Designing a minibinder for a bacterial GYD family protein

The target is a bacterial protein of the GYD family, or possibly one domain of it. Its binding site is a largely hydrophobic patch of beta strands, bordered by a loop and by aromatic side chains from a helix.

Target sequence: MPTFIMLTRVETNGAQSPKSLEELEHKVMEQIQAQCPQVKWLQNYAVLGPYDYLDVFNAPDNEVAAKVSTLIRTYGHAHAEVWPATEWARYKEMIHDMSDVKTAQ

Starting binder, 79 residues: SDYDLPGFKFLGRMTLTAKDKNGNPVDYVVDLYKDKDDDAYAKFRSEDGDALLAQVPDEYRAQFEDQIKKYGDLNPDDD

Here is the predicted structure of the unmutated complex.
Amino acid sequence: MPTFIMLTRVETNGAQSPKSLEELEHKVMEQIQAQCPQVKWLQNYAVLGPYDYLDVFNAPDNEVAAKVSTLIRTYGHAHAEVWPATEWARYKEMIHDMSDVKTAQ
Amino acid sequence: SDYDLPGFKFLGRMTLTAKDKNGNPVDYVVDLYKDKDDDAYAKFRSEDGDALLAQVPDEYRAQFEDQIKKYGDLNPDDD
């Protein structure tokens, strides 16, 4: 199942307190579980820097992954960027196999 | 060898101070690259996890490069 990286920045006018931020997060997760039941969360981090959260998840396709970001924007008052990703170890294996086997592109 | 991504040019690195689901501090490293067609790629790596490679969407590339400049180190050979 494809892997995605999501970078989220909470909008300043979305949550007015730590409690209301927690309530938004719960609501967003409830909506994702209900509307995107095939999503599997692999890594979840709160980050310091240009983003507030970094998340890694599996989803069946780009449509479901885009729906996750839409639900975050709609219910979480946050901007989420979702990037398709490949495991680095798997990518390195693909590169090695491609250079050994000169098949049609 | 020098950042280990064949066919790509390393553009810079950003290290994020992160906390996992249990609140434990973790360093998360993001390396930015470009390929021969000028497409941007980011390698995301935590201390404990497998690294992930993702293509940076064109609409976010300039902002992401600026963030690496502000919060990380750019490759000095990248003009």

The starting binder makes backbone hydrogen bonds in two places: residues 17 and 19 pair with target Leu48 and Ala46, and residues 51 and 53 with target Trp88 and Thr86. Its Phe44 and Leu52 cover nonpolar side chains on the target's strands.

Each step edits the incumbent, the best design so far. All structures and outcomes here are computational predictions, not measurements.

In step 1, p.Leu52Phe + p.Ala54Asp may render the binder far less potent than the incumbent. Both positions lie in the binder's fourth strand, where Leu52 meets target Thr3, Ile5, Val56 and Glu87, and Ala54 meets target Trp83 and Ala85. The variant has no reliable placement, perhaps because extra bulk and a charge suit this snug, mostly nonpolar surface poorly.

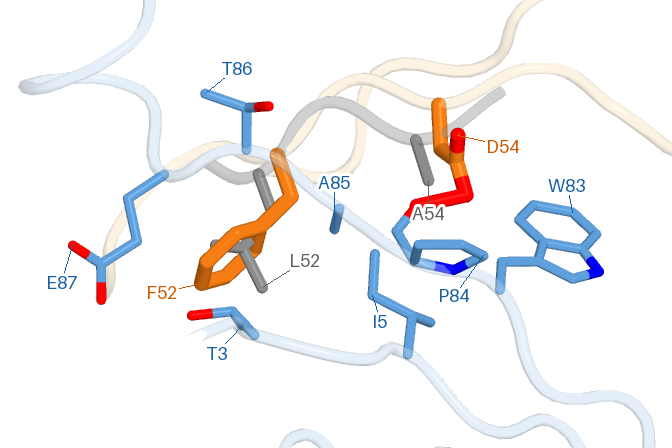
The edits p.Leu52Phe + p.Ala54Asp near target Ile5, Trp83 and Ala85, with old side chains gray, new ones orange and target residues blue. Here and below, any dashes link polar atoms that lie close in one sampled model; the discussion ignores those that don't recur across predictions.

In step 2, the predicted affinity of p.Thr17Lys + p.Phe44Gln is far lower than the incumbent's. The binder's loop residue Thr17 rests on target Leu48, while its third-strand Phe44 spans target Ile5, Leu7, Leu54 and Trp83. No convincing complex emerges. Polar glutamine in that greasy cluster is a plausible cause, though the lysine may contribute.

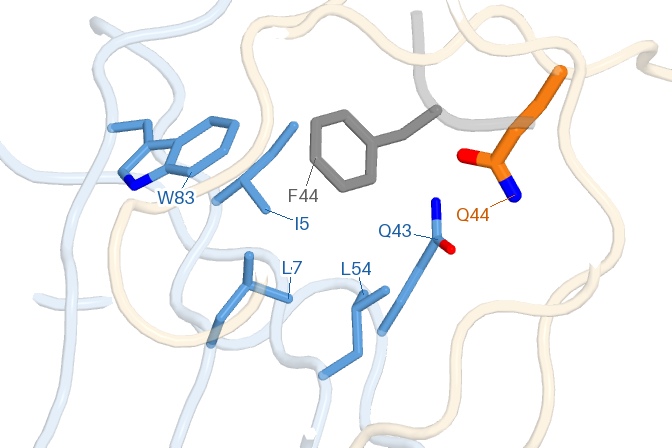
The edit p.Phe44Gln, overlaid on the earlier pose, near target Ile5, Leu7, Leu54 and Trp83.

Step 3 computes p.Pro57Trp against the incumbent, and the outcome is strongly negative for binding. Binder Pro57 sits in a loop against target Trp83, and with tryptophan there the binding mode becomes uncertain. Proline's compact, rigid ring probably helps both the fit and the loop's shape.

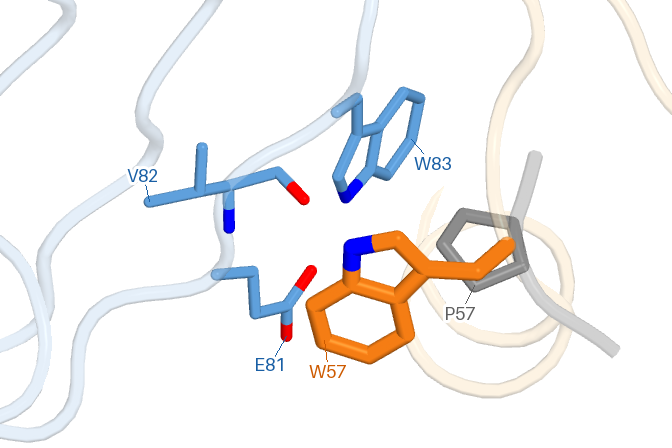
The edit p.Pro57Trp, overlaid on the earlier pose, beside target Glu81, Val82 and Trp83.

In step 4, p.Leu53Phe is predicted to make the binder more potent. This fourth-strand position keeps its backbone bond to target Thr86 and still touches target Trp88 and Tyr91, while binder Ala54 loses contact with target Trp83. A ring may simply fit the two aromatic neighbours better than leucine does. The variant becomes the incumbent.

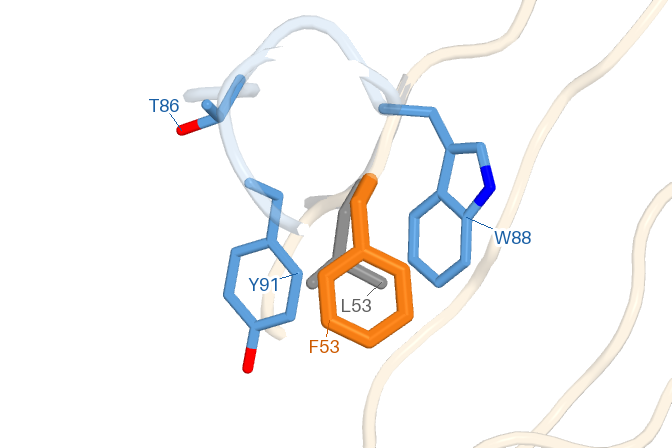
The edit p.Leu53Phe with target Thr86, Trp88 and Tyr91.

In step 5, p.Leu16Lys + p.Phe44Leu + p.Tyr71Leu has much lower modelled affinity. In the incumbent, Leu16 of the first strand touches target Val47, Phe44 fills the hydrophobic cluster, and helical Tyr71 lies on target Gly49 and Pro50. The variant cannot be placed with confidence. It gives up two rings and puts a charge at a nonpolar contact, and any of these changes could be responsible.

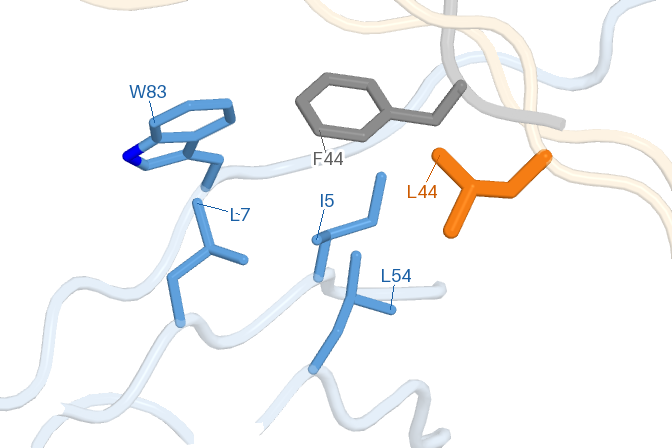
The edit p.Phe44Leu among target Ile5, Leu7, Leu54 and Trp83.

Step 6 tries p.Thr17Pro + p.Tyr28Trp, and the computed outcome is positive for binding. Binder Pro17 retains the backbone bond and packing with target Leu48, and may stiffen its loop. In the binder's second strand, Trp28 stays on target Tyr45 and Leu54 and leans on target Gln43, where tyrosine made a hydrogen bond. Either rigidity or the broader ring could explain the gain, and both edits are kept.

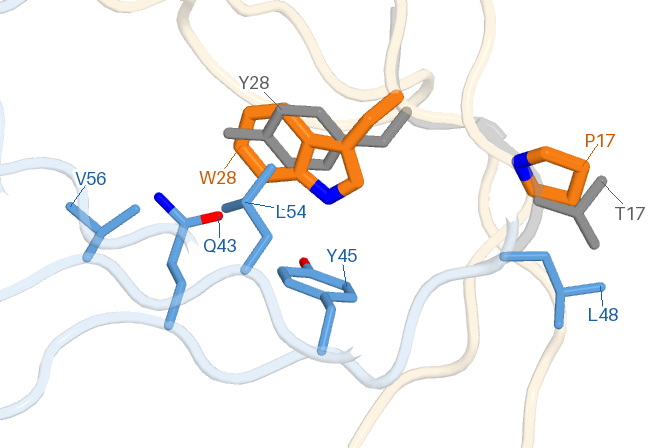
The edits p.Thr17Pro + p.Tyr28Trp with target Gln43, Tyr45, Leu48 and Leu54.

In step 7, p.Phe64Ala + p.Gln67His is expected to render the binder more potent. In the binder's helix, Ala64 gives up phenylalanine's contact with target Tyr51 and only grazes target Trp83. Like glutamine, His67 lies against target Pro50 and Tyr51 and hydrogen bonds to the latter.

Elsewhere, binder Ala42 reaches target Trp83 as binder Tyr60 leaves it, binder Asp48 bonds to target Tyr45, and binder Asp50 nears the like charge of target Glu87. The interface may be settling differently, though neither edit can take sole credit. Both carry forward.

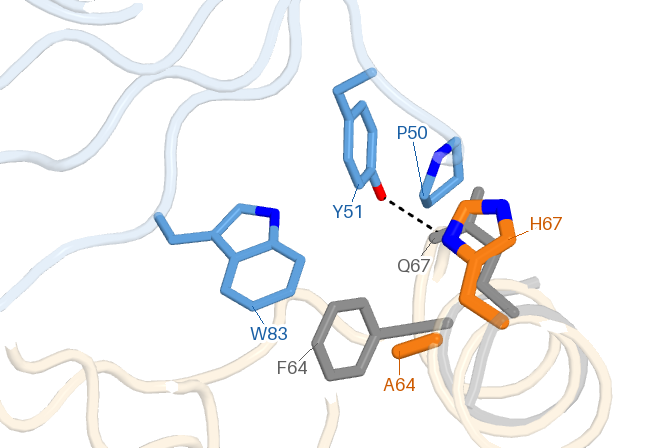
The edits p.Phe64Ala + p.Gln67His beside target Pro50, Tyr51 and Trp83.

In step 8, the predicted affinity of p.Phe8Pro + p.Trp28Phe + p.Leu52Thr is far lower, with no dependable pose. The binder's loop residue Phe8 only brushes target Tyr91, but proline there could disturb the fold. Shrinking the ring at position 28 could also hurt, as could polar threonine where leucine covers target Ile5 and Val56.

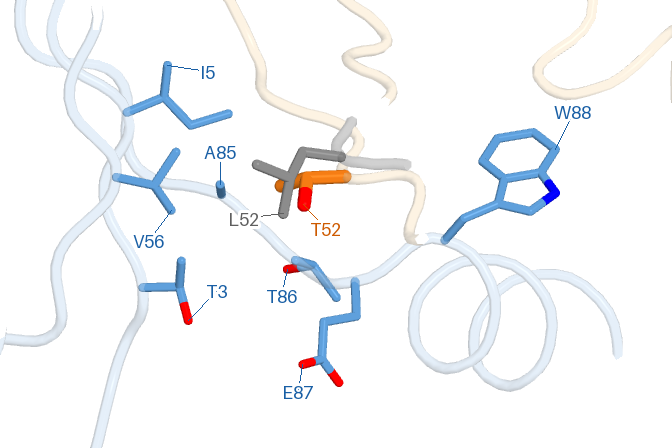
The edit p.Leu52Thr near target Thr3, Ile5, Val56 and Glu87.

Step 9 computes p.Tyr71His, with a sharply negative result for binding. Binder Tyr71 covers target Gly49 and Pro50, whereas the histidine variant finds no clear placement. Aromatic rings stack well on proline, and a smaller, more polar ring is probably a poor substitute here.

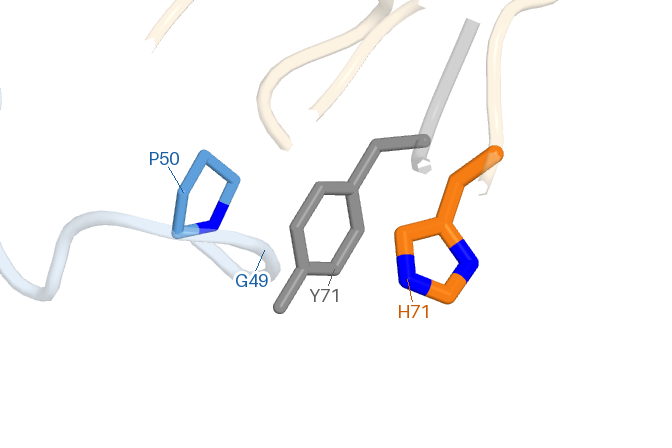
The edit p.Tyr71His, overlaid on the earlier pose, at target Gly49 and Pro50.

In step 10, p.Asp20Gly may leave the binder far less potent, according to the prediction. Binder Asp20 rests against target Tyr45, and without it the complex is poorly defined. Glycine removes that side chain and may loosen the loop that pairs with the target's backbone.

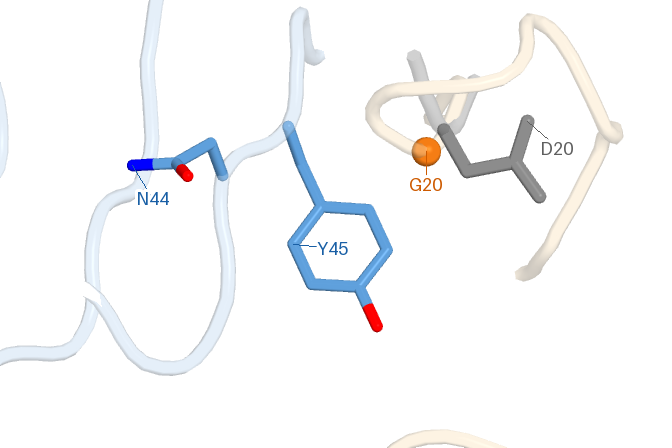
The edit p.Asp20Gly next to target Asn44 and Tyr45.

In step 11, p.Asp50Thr + p.Tyr71His has much lower computed affinity. Threonine removes a negative charge from the binder's fourth strand near target Glu87, which ought to ease repulsion, yet no trustworthy pose results. Because p.Tyr71His is so damaging alone, this says little about position 50.

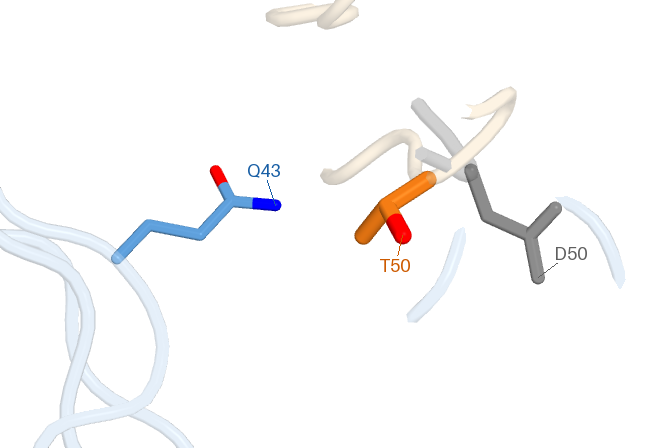
The edit p.Asp50Thr beside target Gln43.

Step 12 tries p.Trp28Phe + p.Lys43Leu + p.Ala51Asn, and the computed outcome is strongly negative. The binder's strand residues 43 and 51 still touch target Trp88, with the backbone bond intact, but its smaller Phe28 no longer reaches target Gln43. Binder Ala18 also leaves target Tyr45, and binder His67 loses its bond to target Tyr51. These scattered losses suggest a shifted fit that cannot be pinned on one edit.

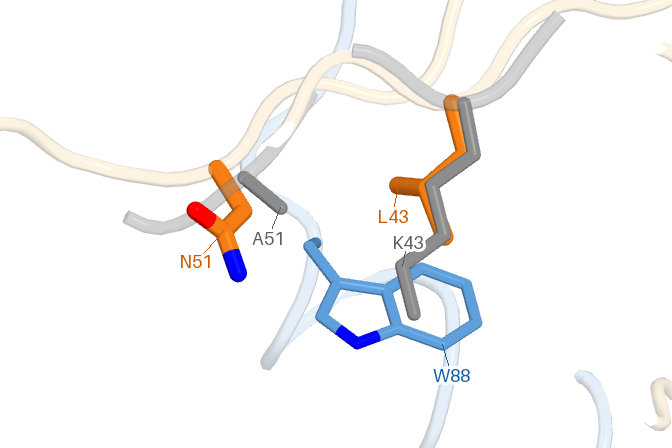
The edits p.Lys43Leu + p.Ala51Asn around target Trp88.

In step 13, p.Asp48Asn + p.Asp50Thr + p.Ala51Glu is predicted to make the binder more potent. Its loop residue Asn48 keeps the hydrogen bond to target Tyr45, and its Glu51 holds target Trp88 as alanine did. Binder Thr50 trades a like-charge encounter with target Glu87 for packing and a hydrogen bond at target Gln43, and binder Ala64 settles onto target Trp83. The trade at position 50 is an appealing explanation, though it is not isolated. All three edits join the incumbent.

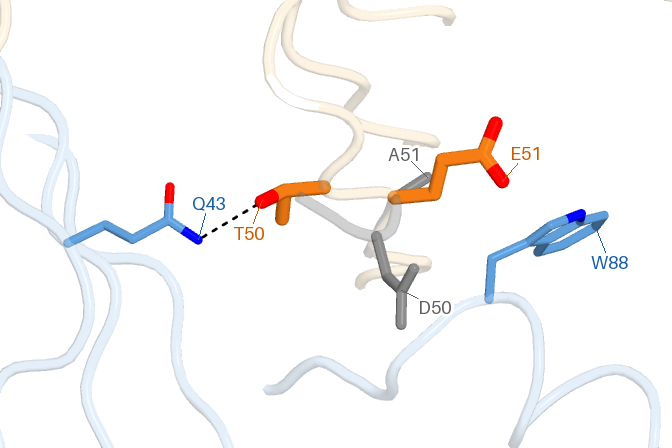
The edits p.Asp50Thr + p.Ala51Glu with target Gln43 and Trp88.

In step 14, the modelled affinity of p.Pro17Ala + p.Glu51Val is about the same as the incumbent's. The two positions keep their packing and backbone bonds with target Leu48 and Trp88, respectively, and binder Asn48 adds a bond to target Gln43. Backbone pairing seems able to accommodate different side chains here. The incumbent stays.

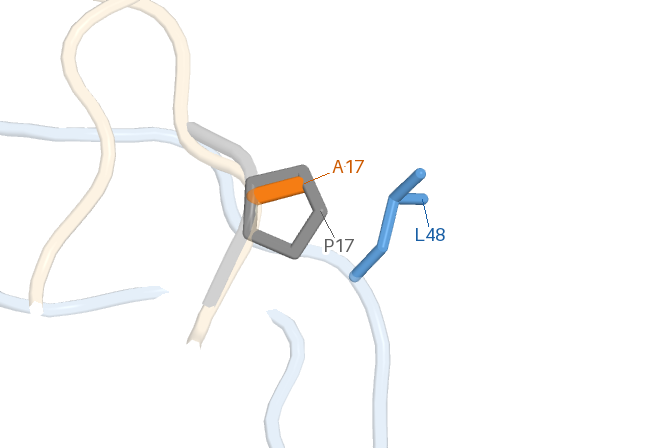
The edit p.Pro17Ala against target Leu48.

Step 15 computes p.Lys19Phe, and the outcome is essentially flat for binding. This binder loop residue keeps its backbone bond to target Ala46 and gains contact with target Leu48. The contacts do not explain why the added packing brings no benefit, and the edit is not kept.

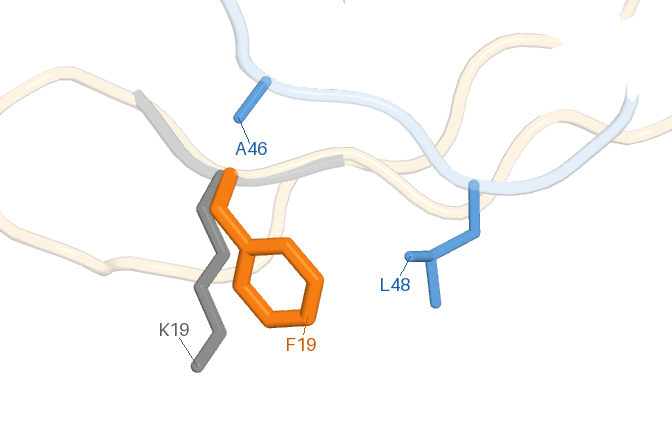
The edit p.Lys19Phe near target Ala46 and Leu48.

In step 16, p.Asn48His + p.Pro57Ser is expected to render the binder far less potent. Binder His48 loses the bond to target Tyr45 and finds no stable partner, while binder Ser57 swaps packing against target Trp83 for a hydrogen bond to target Glu81. The binder's Ala42 and Phe44 also leave Trp83, and Phe44 leaves target Leu54. New contacts, including a salt bridge from binder Glu59 to target Arg9, apparently cannot repay those losses.

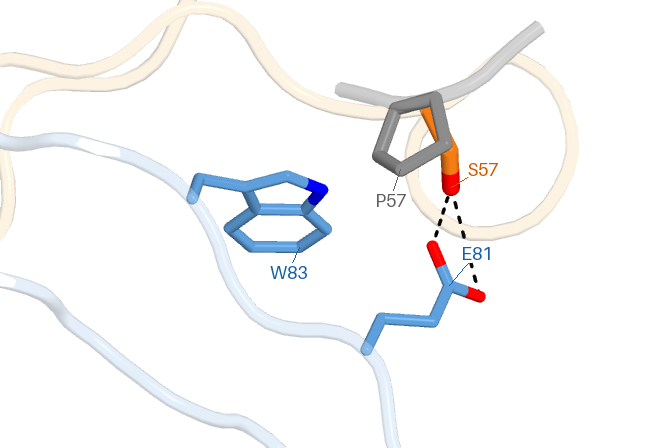
The edit p.Pro57Ser near target Glu81 and Trp83, with the old binder overlaid on the new pose.

The best design overall comes from step 13 and is predicted, with a confident interface, to bind far better than the start. It carries p.Thr17Pro + p.Tyr28Trp + p.Asp48Asn + p.Asp50Thr + p.Ala51Glu + p.Leu53Phe + p.Phe64Ala + p.Gln67His.

Final binder: SDYDLPGFKFLGRMTLPAKDKNGNPVDWVVDLYKDKDDDAYAKFRSENGTELFAQVPDEYRAQAEDHIKKYGDLNPDDD

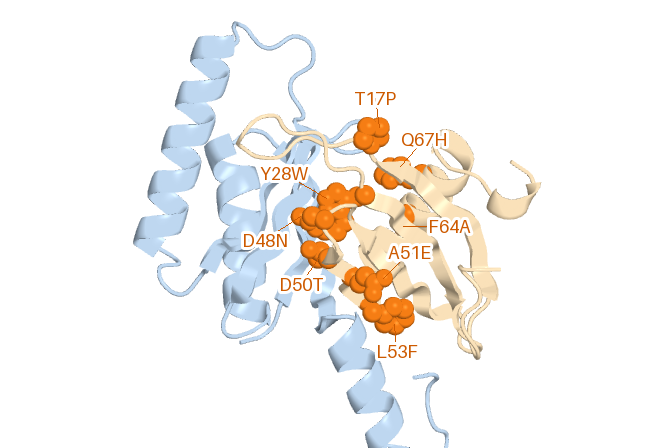
The final complex, with the target pale blue, the binder pale orange and side chains that differ from the start as orange spheres.

For this target, the predictions favor backbone pairing through binder positions 17, 19, 51 and 53, around a well-covered hydrophobic centre. The first three accept more than one side chain, while 53 prefers phenylalanine to leucine against target Trp88 and Tyr91. Single edits also support binder Pro57 on target Trp83, binder Tyr71 on target Pro50, and binder Asp20 on target Tyr45.

Evidence from combined edits is less direct. It favors the binder's Phe44 and Leu52 over the nonpolar strands, a broad tryptophan at 28, a small residue at 64 alongside histidine at 67, and neutral hydrogen-bonding side chains at 48 and 50. The predictions discourage polar or resized residues in the hydrophobic centre, glycine at 20, a smaller side chain at 71, and trading the packing around target Trp83 for polar contacts.